# Designing an antibody Fv against a phosphopantetheine-binding protein

The target was a phosphopantetheine-binding protein from Ktedonobacter.

Target sequence: MAKDSGQATVSSRVYEILRPYAEGIALTPETHLSDDLNIDSIELVEVGVALEKEFSNKRFTITGLKSCPTVQDLVKLVEQTVAAEQVQSV

Starting Fv, numbered sequentially along each chain: VH: EVKLQESGAELVKPGASVKLSCKASGYISTDSQMDWVKQRPGQGLEWIGNIKLNNGNTNYNEKFKNKATLTVDTSSSTAYMQLSSLTSDDSAVYYCARYQLVYTDDTVRLEVFWGQGTSVTVSS VL: DIVMTQSQKFMSTSVGDRVSITCKASQNVDKFVSWYQQKPGKSPKPLIYWASNRYTGVPDRFTGSRSGTDFTLTISNVQSEDLADYFCEQKYSRPATFGAGTKLELK

A model of the two together, with the target as the first chain:
């Protein structure tokens, strides 16, 4: 439950990136990127670029995105990527 | 190298249907798609739609949803576009264009190959 | 539908010049704009994808750039074989749409 308008959740930001491909269809965690949204690997490049702009300083490879058949899988990948820390600093 | 060979020119009567073909030779990626584009003299280029070569899923420009039907025969590496209920506005050159990704060490680049075009003339 | 506007229908140039052809998207298309060259009776030839990447085999005198929704194809050291029509295309939002084209002519 988002409590205020100051910060959007990772999930909600991913949904906004996918919304143009849904063409008015309600997006659910179970929605299949290829079978329901007709997103192909070429369009996944567009999704990856949108994700990199939305989540600054994070990288989303096409190989990683192809491992995410559903919206829920994509949200989990993004959450894991955003949560990742650099291993170092002195 | 991928090459696309489109079917020959068509002279057809209003109200008829025509089925255009686009045969690919060379390497075919499972990630590739075939786009179809219409060009009338002085009217520029219009995207008709595309078809994914691995599963046959289509996206259509709404303008052409009731005009064009896209299919693919994966065994012959041939994509088809049927145009129905032809009118003089359908007189144009029709191109197929095949898009595919090339992966190299986490680098991704795009390749596109265009057919030579098929002229359709609808004469009354 | 996203409108891709090429405001100059014709541009005159001389061999050796630098020319810039512009294309404006009616809304955000991120970097997902391509440029094509087309000569009479020929299919479009791909030049640039994703705003600034040259397709394999395209001479480096062809350069693509982006500023917001404004896209530019620059041809440095124009050659006689570069005299053609040039189209932009967005493939960010369905349906894909093309600019009306810019014809590059010799002075």
């Amino acid at each position: 439950m988002a409590k205020d308008s100051g910060q959007a959740t990772v999930s909600s930001r991913v949904y906004e990136i996918l919304r143009p491909y849904a063409e008015g269809i309600a997006l659910t965690p179970e929605t299949h990127l290829s079978d329901d949204l007709n997103i192909d690997s070429i369009e996944l490049v567009e999704v990856g670029v949108a994700l990199e702009k939305e989540f600054s300083n994070k990288r989303f490879t096409i190989t990683g995105l192809k491992s995410c058949p559903t919206v829920q899988d994509l949200v989990k990948l993004v959450e894991q990527t955003v949560a990742a820390e650099q291993v170092q600093s002195v | 190298e991928v090459k696309l060979q489109e079917s020959g020119a068509e002279l057809v009567k209003p109200g008829a249907s025509v089925k255009l073909s686009c045969k690919a030779s060379g390497y075919i990626s499972t990630d590739s798609q075939m786009d179809w584009v219409k060009q009338r003299p002085g009217q520029g280029l219009e995207w008709i739609g595309n078809i994914k070569l691995n599963n046959g899923n289509t996206n259509y420009n709404e303008k052409f949803k009731n005009k064009a039907t896209l299919t693919v025969d994966t065994s012959s590496s041939t994509a088809y576009m049927q145009l129905s209920s032809l009118t003089s506005d359908d007189s144009a050159v029709y191109y197929c264009a095949r898009y595919q990704l090339v992966y190299t060490d986490d680098t991704v680049r795009l390749e596109v190959f265009w057919g030579q075009g098929t002229s359709v003339t609808v004469s009354s | 539908d996203i409108v891709m506007t090429q405001s100059q229908k014709f541009m005159s140039t001389s061999v050796g010049d630098r020319v810039s052809i512009t294309c404006k998207a009616s809304q955000n298309v991120d970097k997902f704009v391509s440029w094509y060259q087309q000569k009479p009776g020929k299919s479009p030839k791909p030049l640039i994808y994703w705003a600034s990447n040259r397709y394999t085999g395209v001479p480096d005198r062809f350069t693509g750039s982006r500023s917001g929704t404004d896209f530019t194809l620059t041809i440095s050291n124009v050659q006689s074989e570069d005299l053609a029509d040039y189209f932009c295309e967005q493939k960010y939002s369905r349906p894909a749409t093309f600019g009306a084209g810019t014809k590059l002519e010799l002075k």

All the structures and effects on binding were computed, not measured.

## The CDR3 loops and the surface around target Ile42

We began with two changes in CDR-H3, VH T107H and E111L. Predicted affinity increased, and this variant became the incumbent, the design on which further changes were made. Neither position held a steady target contact before or after, so the contacts did not explain the gain.

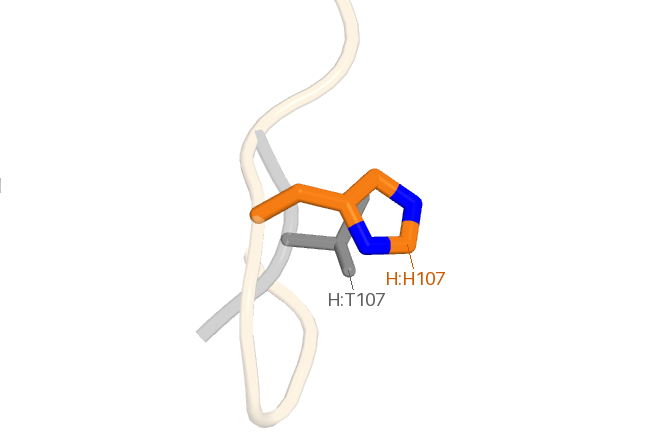
VH T107H, with the old side chain gray and the new one orange; target residues, blue in close-ups, were too distant to draw here. Here and below, any dashes link polar atoms that lie close in one sampled model; a bond that most other predictions lack is treated as absent in the text.

Next came VH N59Q and D106Y with VL R94A, and predicted affinity fell sharply. VL Arg94, in CDR-L3, had formed salt bridges with target Glu23 and Glu43 and hydrogen bonds to the backbone of Leu37 and Asn38. Alanine's methyl group could do neither. The Fv adopted a different pose, with VL Ala94 against target Gly24 and Ile25, VH Gln59 making new backbone bonds, and VH Tyr106 on target Val49 and Ala50. Those contacts evidently did not compensate.

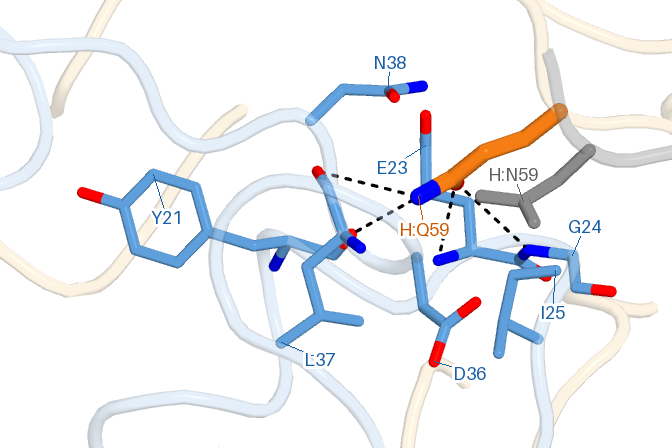
VH N59Q near target Tyr21, Glu23, Gly24, Ile25, Leu37 and Asn38, with the old binder laid onto the new pose.

Pairing VH Y103I with VL R94F brought a large decrease in predicted affinity. VH Tyr103 had rested on target Ile62, while phenylalanine could not reproduce the polar bonds of VL Arg94. No reliable pose emerged to show the new contacts.

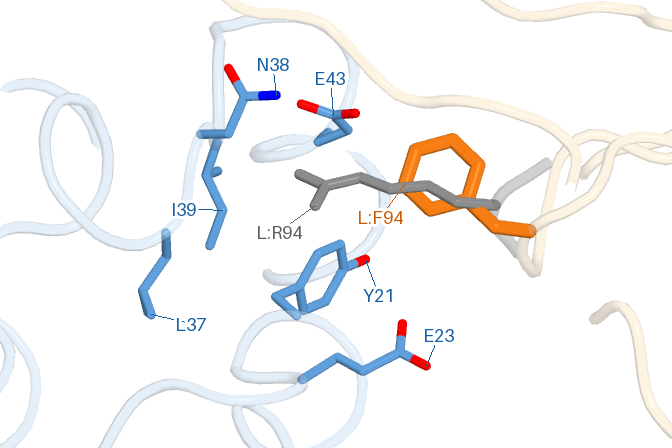
VL R94F beside target Glu23, Leu37, Asn38 and Glu43.

With VH N50P and L101P plus VL K31R, predicted affinity fell steeply. VH Asn50 and VL Lys31 had only grazed the target, but VH Leu101 in CDR-H3 had nestled against its Ser41 and Ile42. The new pose was uncertain; either proline might have distorted its loop by restricting the backbone.

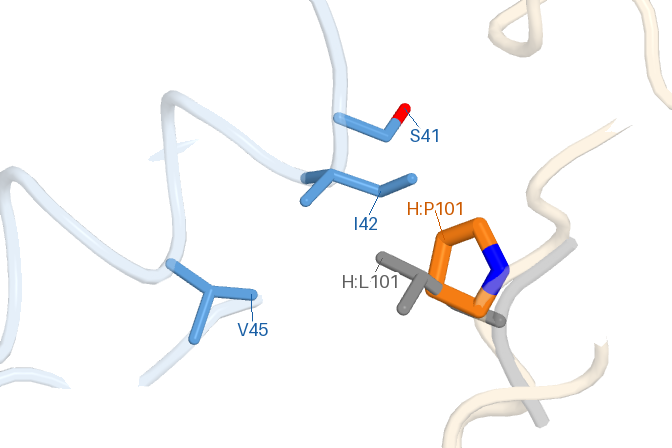
VH L101P with target Ser41, Ile42 and Val45.

Three VH changes, Q33K, L101K and D106L, gave a much lower predicted affinity. VH Gln33 in CDR-H1 had lain against target Asp40 and Ile42, whereas VH Asp106 hardly reached target Arg59. Two new charges beside the hydrophobic Ile42 may have been costly, though the complex could not be placed reliably.

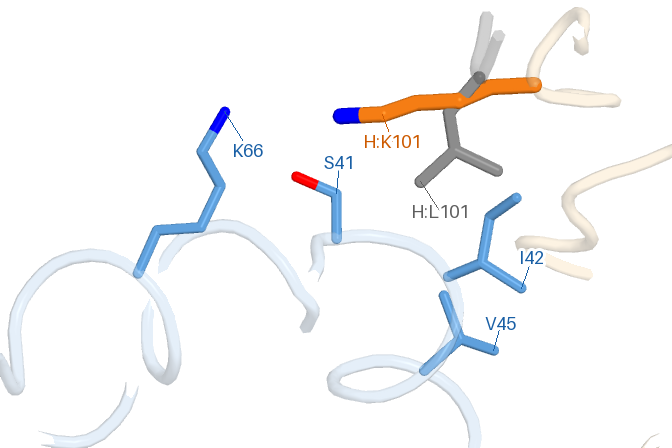
VH L101K near target Ser41, Ile42, Val45 and Lys66, with the variant laid onto the earlier pose.

What about aromatic rings? For VH L101Y and L110F with VL K91Y, predicted affinity decreased greatly. Both leucines had touched target Ile42, and the lysine had skimmed target Glu46. The rings perhaps crowded this helix, but there was no dependable structure to check.

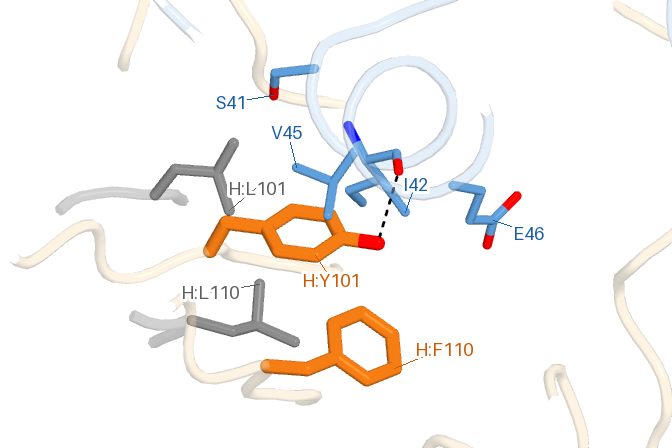
VH L101Y and L110F beside target Ser41, Ile42, Val45 and Glu46.

## CDR-H1, CDR-L3 and the target's charged residues

VH Q33K returned alongside VL Y92R, and predicted affinity fell far below the incumbent's. VH Lys33 kept the glutamine's packing and added salt bridges to target Asp40 and Glu43. VL Arg92 reached target Pro20 and the Ile17 backbone, where tyrosine had only brushed Tyr21 and Glu46. Meanwhile, VH Asn57 and Asn59 lost their bonds to the target backbone. The cause was unclear, but extra salt bridges had not guaranteed a better design.

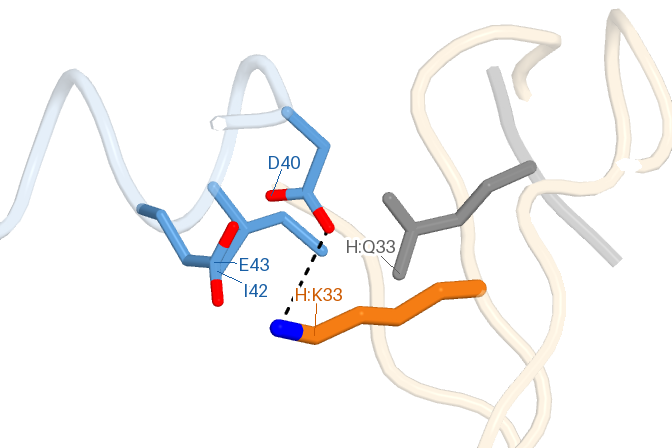
VH Q33K with target Asp40, Ile42 and Glu43.

The combination of VH N55F, VH Y103T and VL R94H decreased predicted affinity heavily and left the pose unresolved. VH Asn55 had been marginal, near target Ser34. At VH 103, threonine offered target Ile62 less surface, and at VL 94 a short, mostly neutral histidine seemed unlikely to bridge both target glutamates.

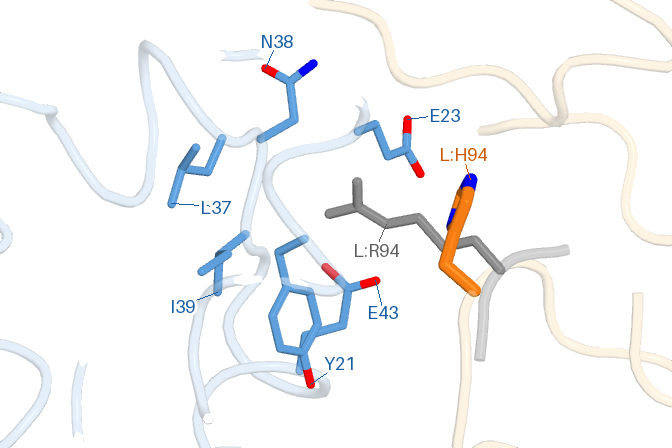
VL R94H near target Glu23, Leu37, Asn38 and Glu43, with the variant laid onto the earlier pose.

When VH D31F came with VH V108F, predicted affinity fell a long way. VH Asp31 in CDR-H1 had hydrogen-bonded to target Ser41 and paired with Lys66, while VH Val108 scarcely met target Val45. The variant had no trustworthy pose, but a phenyl ring could replace neither of the aspartate's bonds.

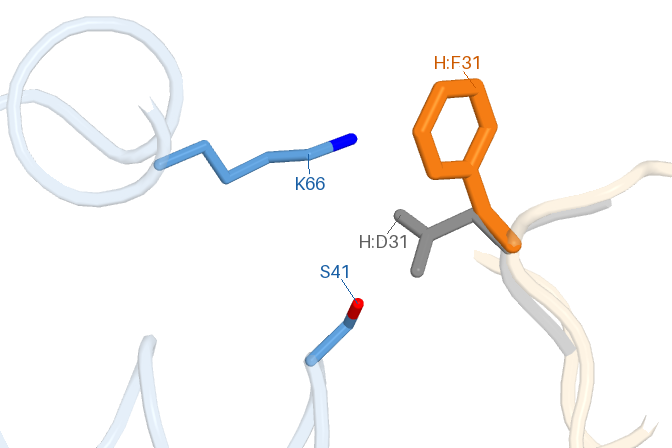
VH D31F near target Ser41 and Lys66, with the variant laid onto the earlier pose.

VH D31S and Y99D together also produced a large fall in predicted affinity. Serine lacked the charge to pair with target Lys66, and VH Asp99 replaced a ring that had leaned on target Ile42. With the new arrangement uncertain, either change could have been responsible.

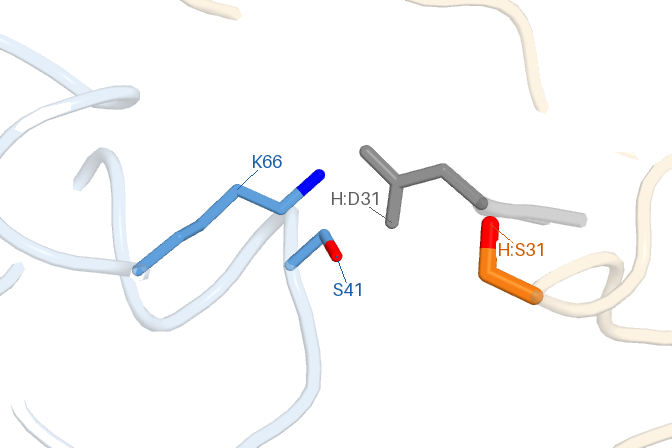
VH D31S near target Ser41 and Lys66, with the variant laid onto the earlier pose.

VH Y103I then reappeared, with VL K91R. Predicted affinity held about level, and the incumbent stayed. VH Ile103 covered target Ile62 as tyrosine had, and VL Arg91 remained at the fringe, near target Ile42 and Glu46. This suggested that a hydrophobic side chain could suffice at VH 103, and that VL R94F had been the damaging partner earlier.

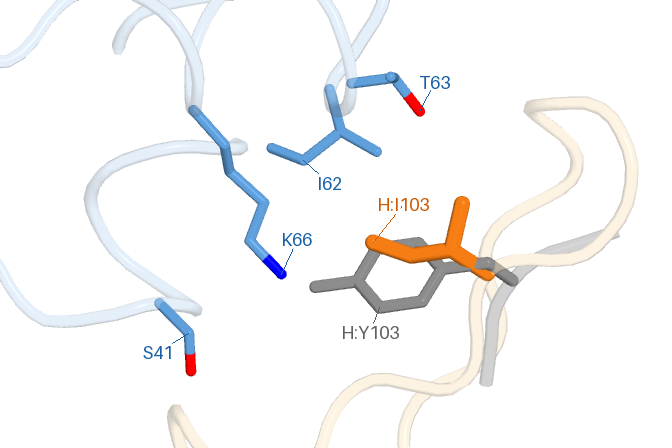
VH Y103I among target Ser41, Ile62, Thr63 and Lys66.

For VH Q33R with VL R94Q, predicted affinity decreased sharply. VL Gln94 made no lasting contact, and VH Arg33 kept target Ile42 but left Asp40. The pose shifted, and CDR-H2 lost several hydrogen bonds even as VH Lys52 gained a salt bridge to target Glu43. Polarity alone apparently could not stand in for VL Arg94, although the VH change may also have hurt.

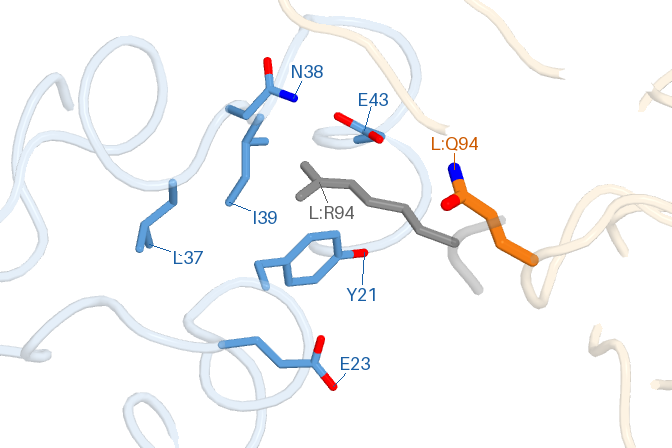
VL R94Q beside target Glu23, Leu37, Asn38 and Glu43.

## The VL edge and the region of target Ser41

The following variant carried VL K31N, S93E and P95L. Predicted affinity rose, making it the new incumbent. Where serine had made no steady contact, VL Glu93 in CDR-L3 settled against target Pro20 and hydrogen-bonded through its own backbone to target Glu46. VL Asn31 gave up a faint contact with target Val49, and VL Leu95, like the proline, had no stable partner.

Across the interface, VH Asp31 gained contacts with target Asp40 and the Ser41 backbone, despite the two aspartates' like charges, while VH Asn57, Thr58 and Asn59 lost hydrogen bonds. Removing the proline may have let CDR-L3 adjust, but no single change could be credited.

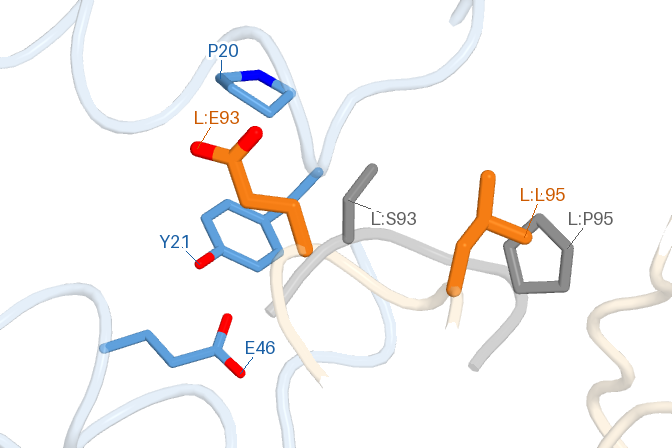
VL S93E and P95L with target Pro20, Tyr21 and Glu46.

On that background, VH D31H and VL K91R made predicted affinity fall steeply. VH His31 still touched target Ser41 but lost the hydrogen bonds to it and the salt bridge to Lys66. VL Arg91 had no steady contact. Since K91R had been tolerated in an earlier pair, losing the aspartate was the likelier cause.

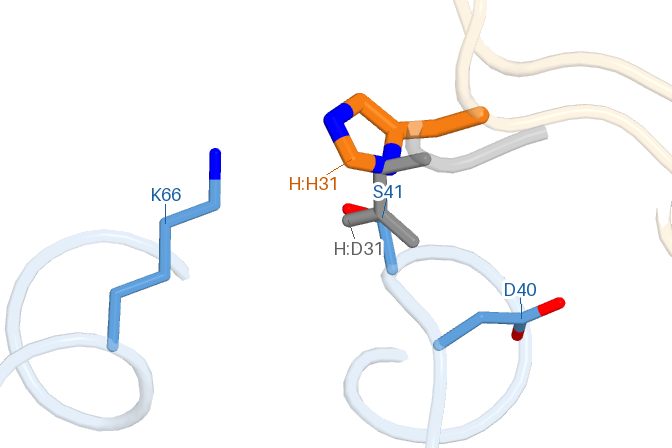
VH D31H beside target Asp40, Ser41 and Lys66.

Another variant joined VH N55Y and L101F to VL D30E, and the decrease in predicted affinity was large. VH Tyr55 lost the asparagine's hydrogen bond to target Asn38, and VL Glu30 lost the aspartate's contact with target Val49. VH Phe101 kept target Ile42 and Val45 but not Ser41, and the pose shifted. Bulkier side chains may have displaced the Fv, though their effects could not be separated.

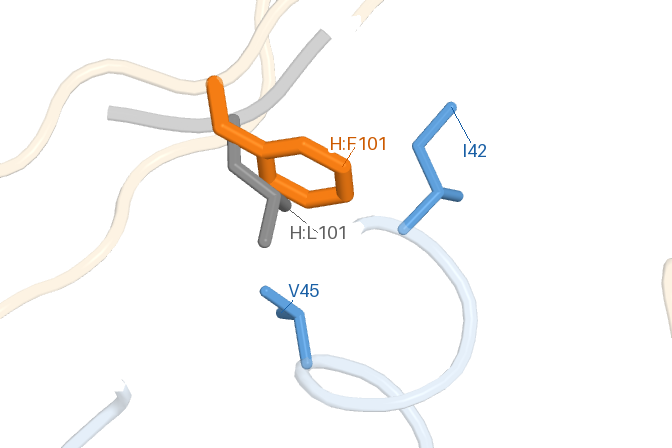
VH L101F near target Ile42 and Val45, with the old binder laid onto the new pose.

## The whole interface

The best design carried VH T107H and E111L with VL K31N, S93E and P95L, and its predicted affinity was far above the starting Fv's.

Its sequence: VH: EVKLQESGAELVKPGASVKLSCKASGYISTDSQMDWVKQRPGQGLEWIGNIKLNNGNTNYNEKFKNKATLTVDTSSSTAYMQLSSLTSDDSAVYYCARYQLVYTDDHVRLLVFWGQGTSVTVSS VL: DIVMTQSQKFMSTSVGDRVSITCKASQNVDNFVSWYQQKPGKSPKPLIYWASNRYTGVPDRFTGSRSGTDFTLTISNVQSEDLADYFCEQKYERLATFGAGTKLELK

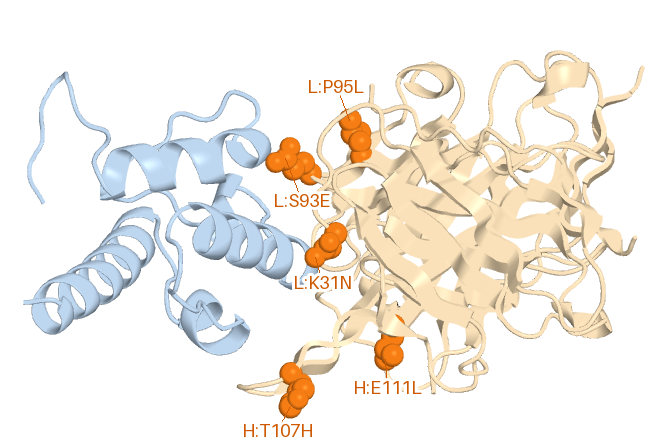
The final complex, with the target pale blue, the binder pale orange and the side chains that differ from the start as orange spheres.

So what did this target want? The predictions favored two charged anchors: arginine at VL 94, reaching target Glu23, Glu43 and nearby backbone, and aspartate at VH 31, meeting target Ser41 and Lys66. Around target Ile42 they favored leucines at VH 101 and 110 and a neutral glutamine at VH 33. Tyrosine or isoleucine at VH 103 suited target Ile62. The best model also set VL Phe32 and Trp50 against target Val45, VH Lys52 against target Asp40 and Glu43, and VL Glu93 against target Pro20.

The predictions argued against replacing either anchor, placing a positive charge at VH 33, or putting proline, lysine or an aromatic ring at VH 101. Because every variant combined changes, these preferences remained inferences from recurring patterns.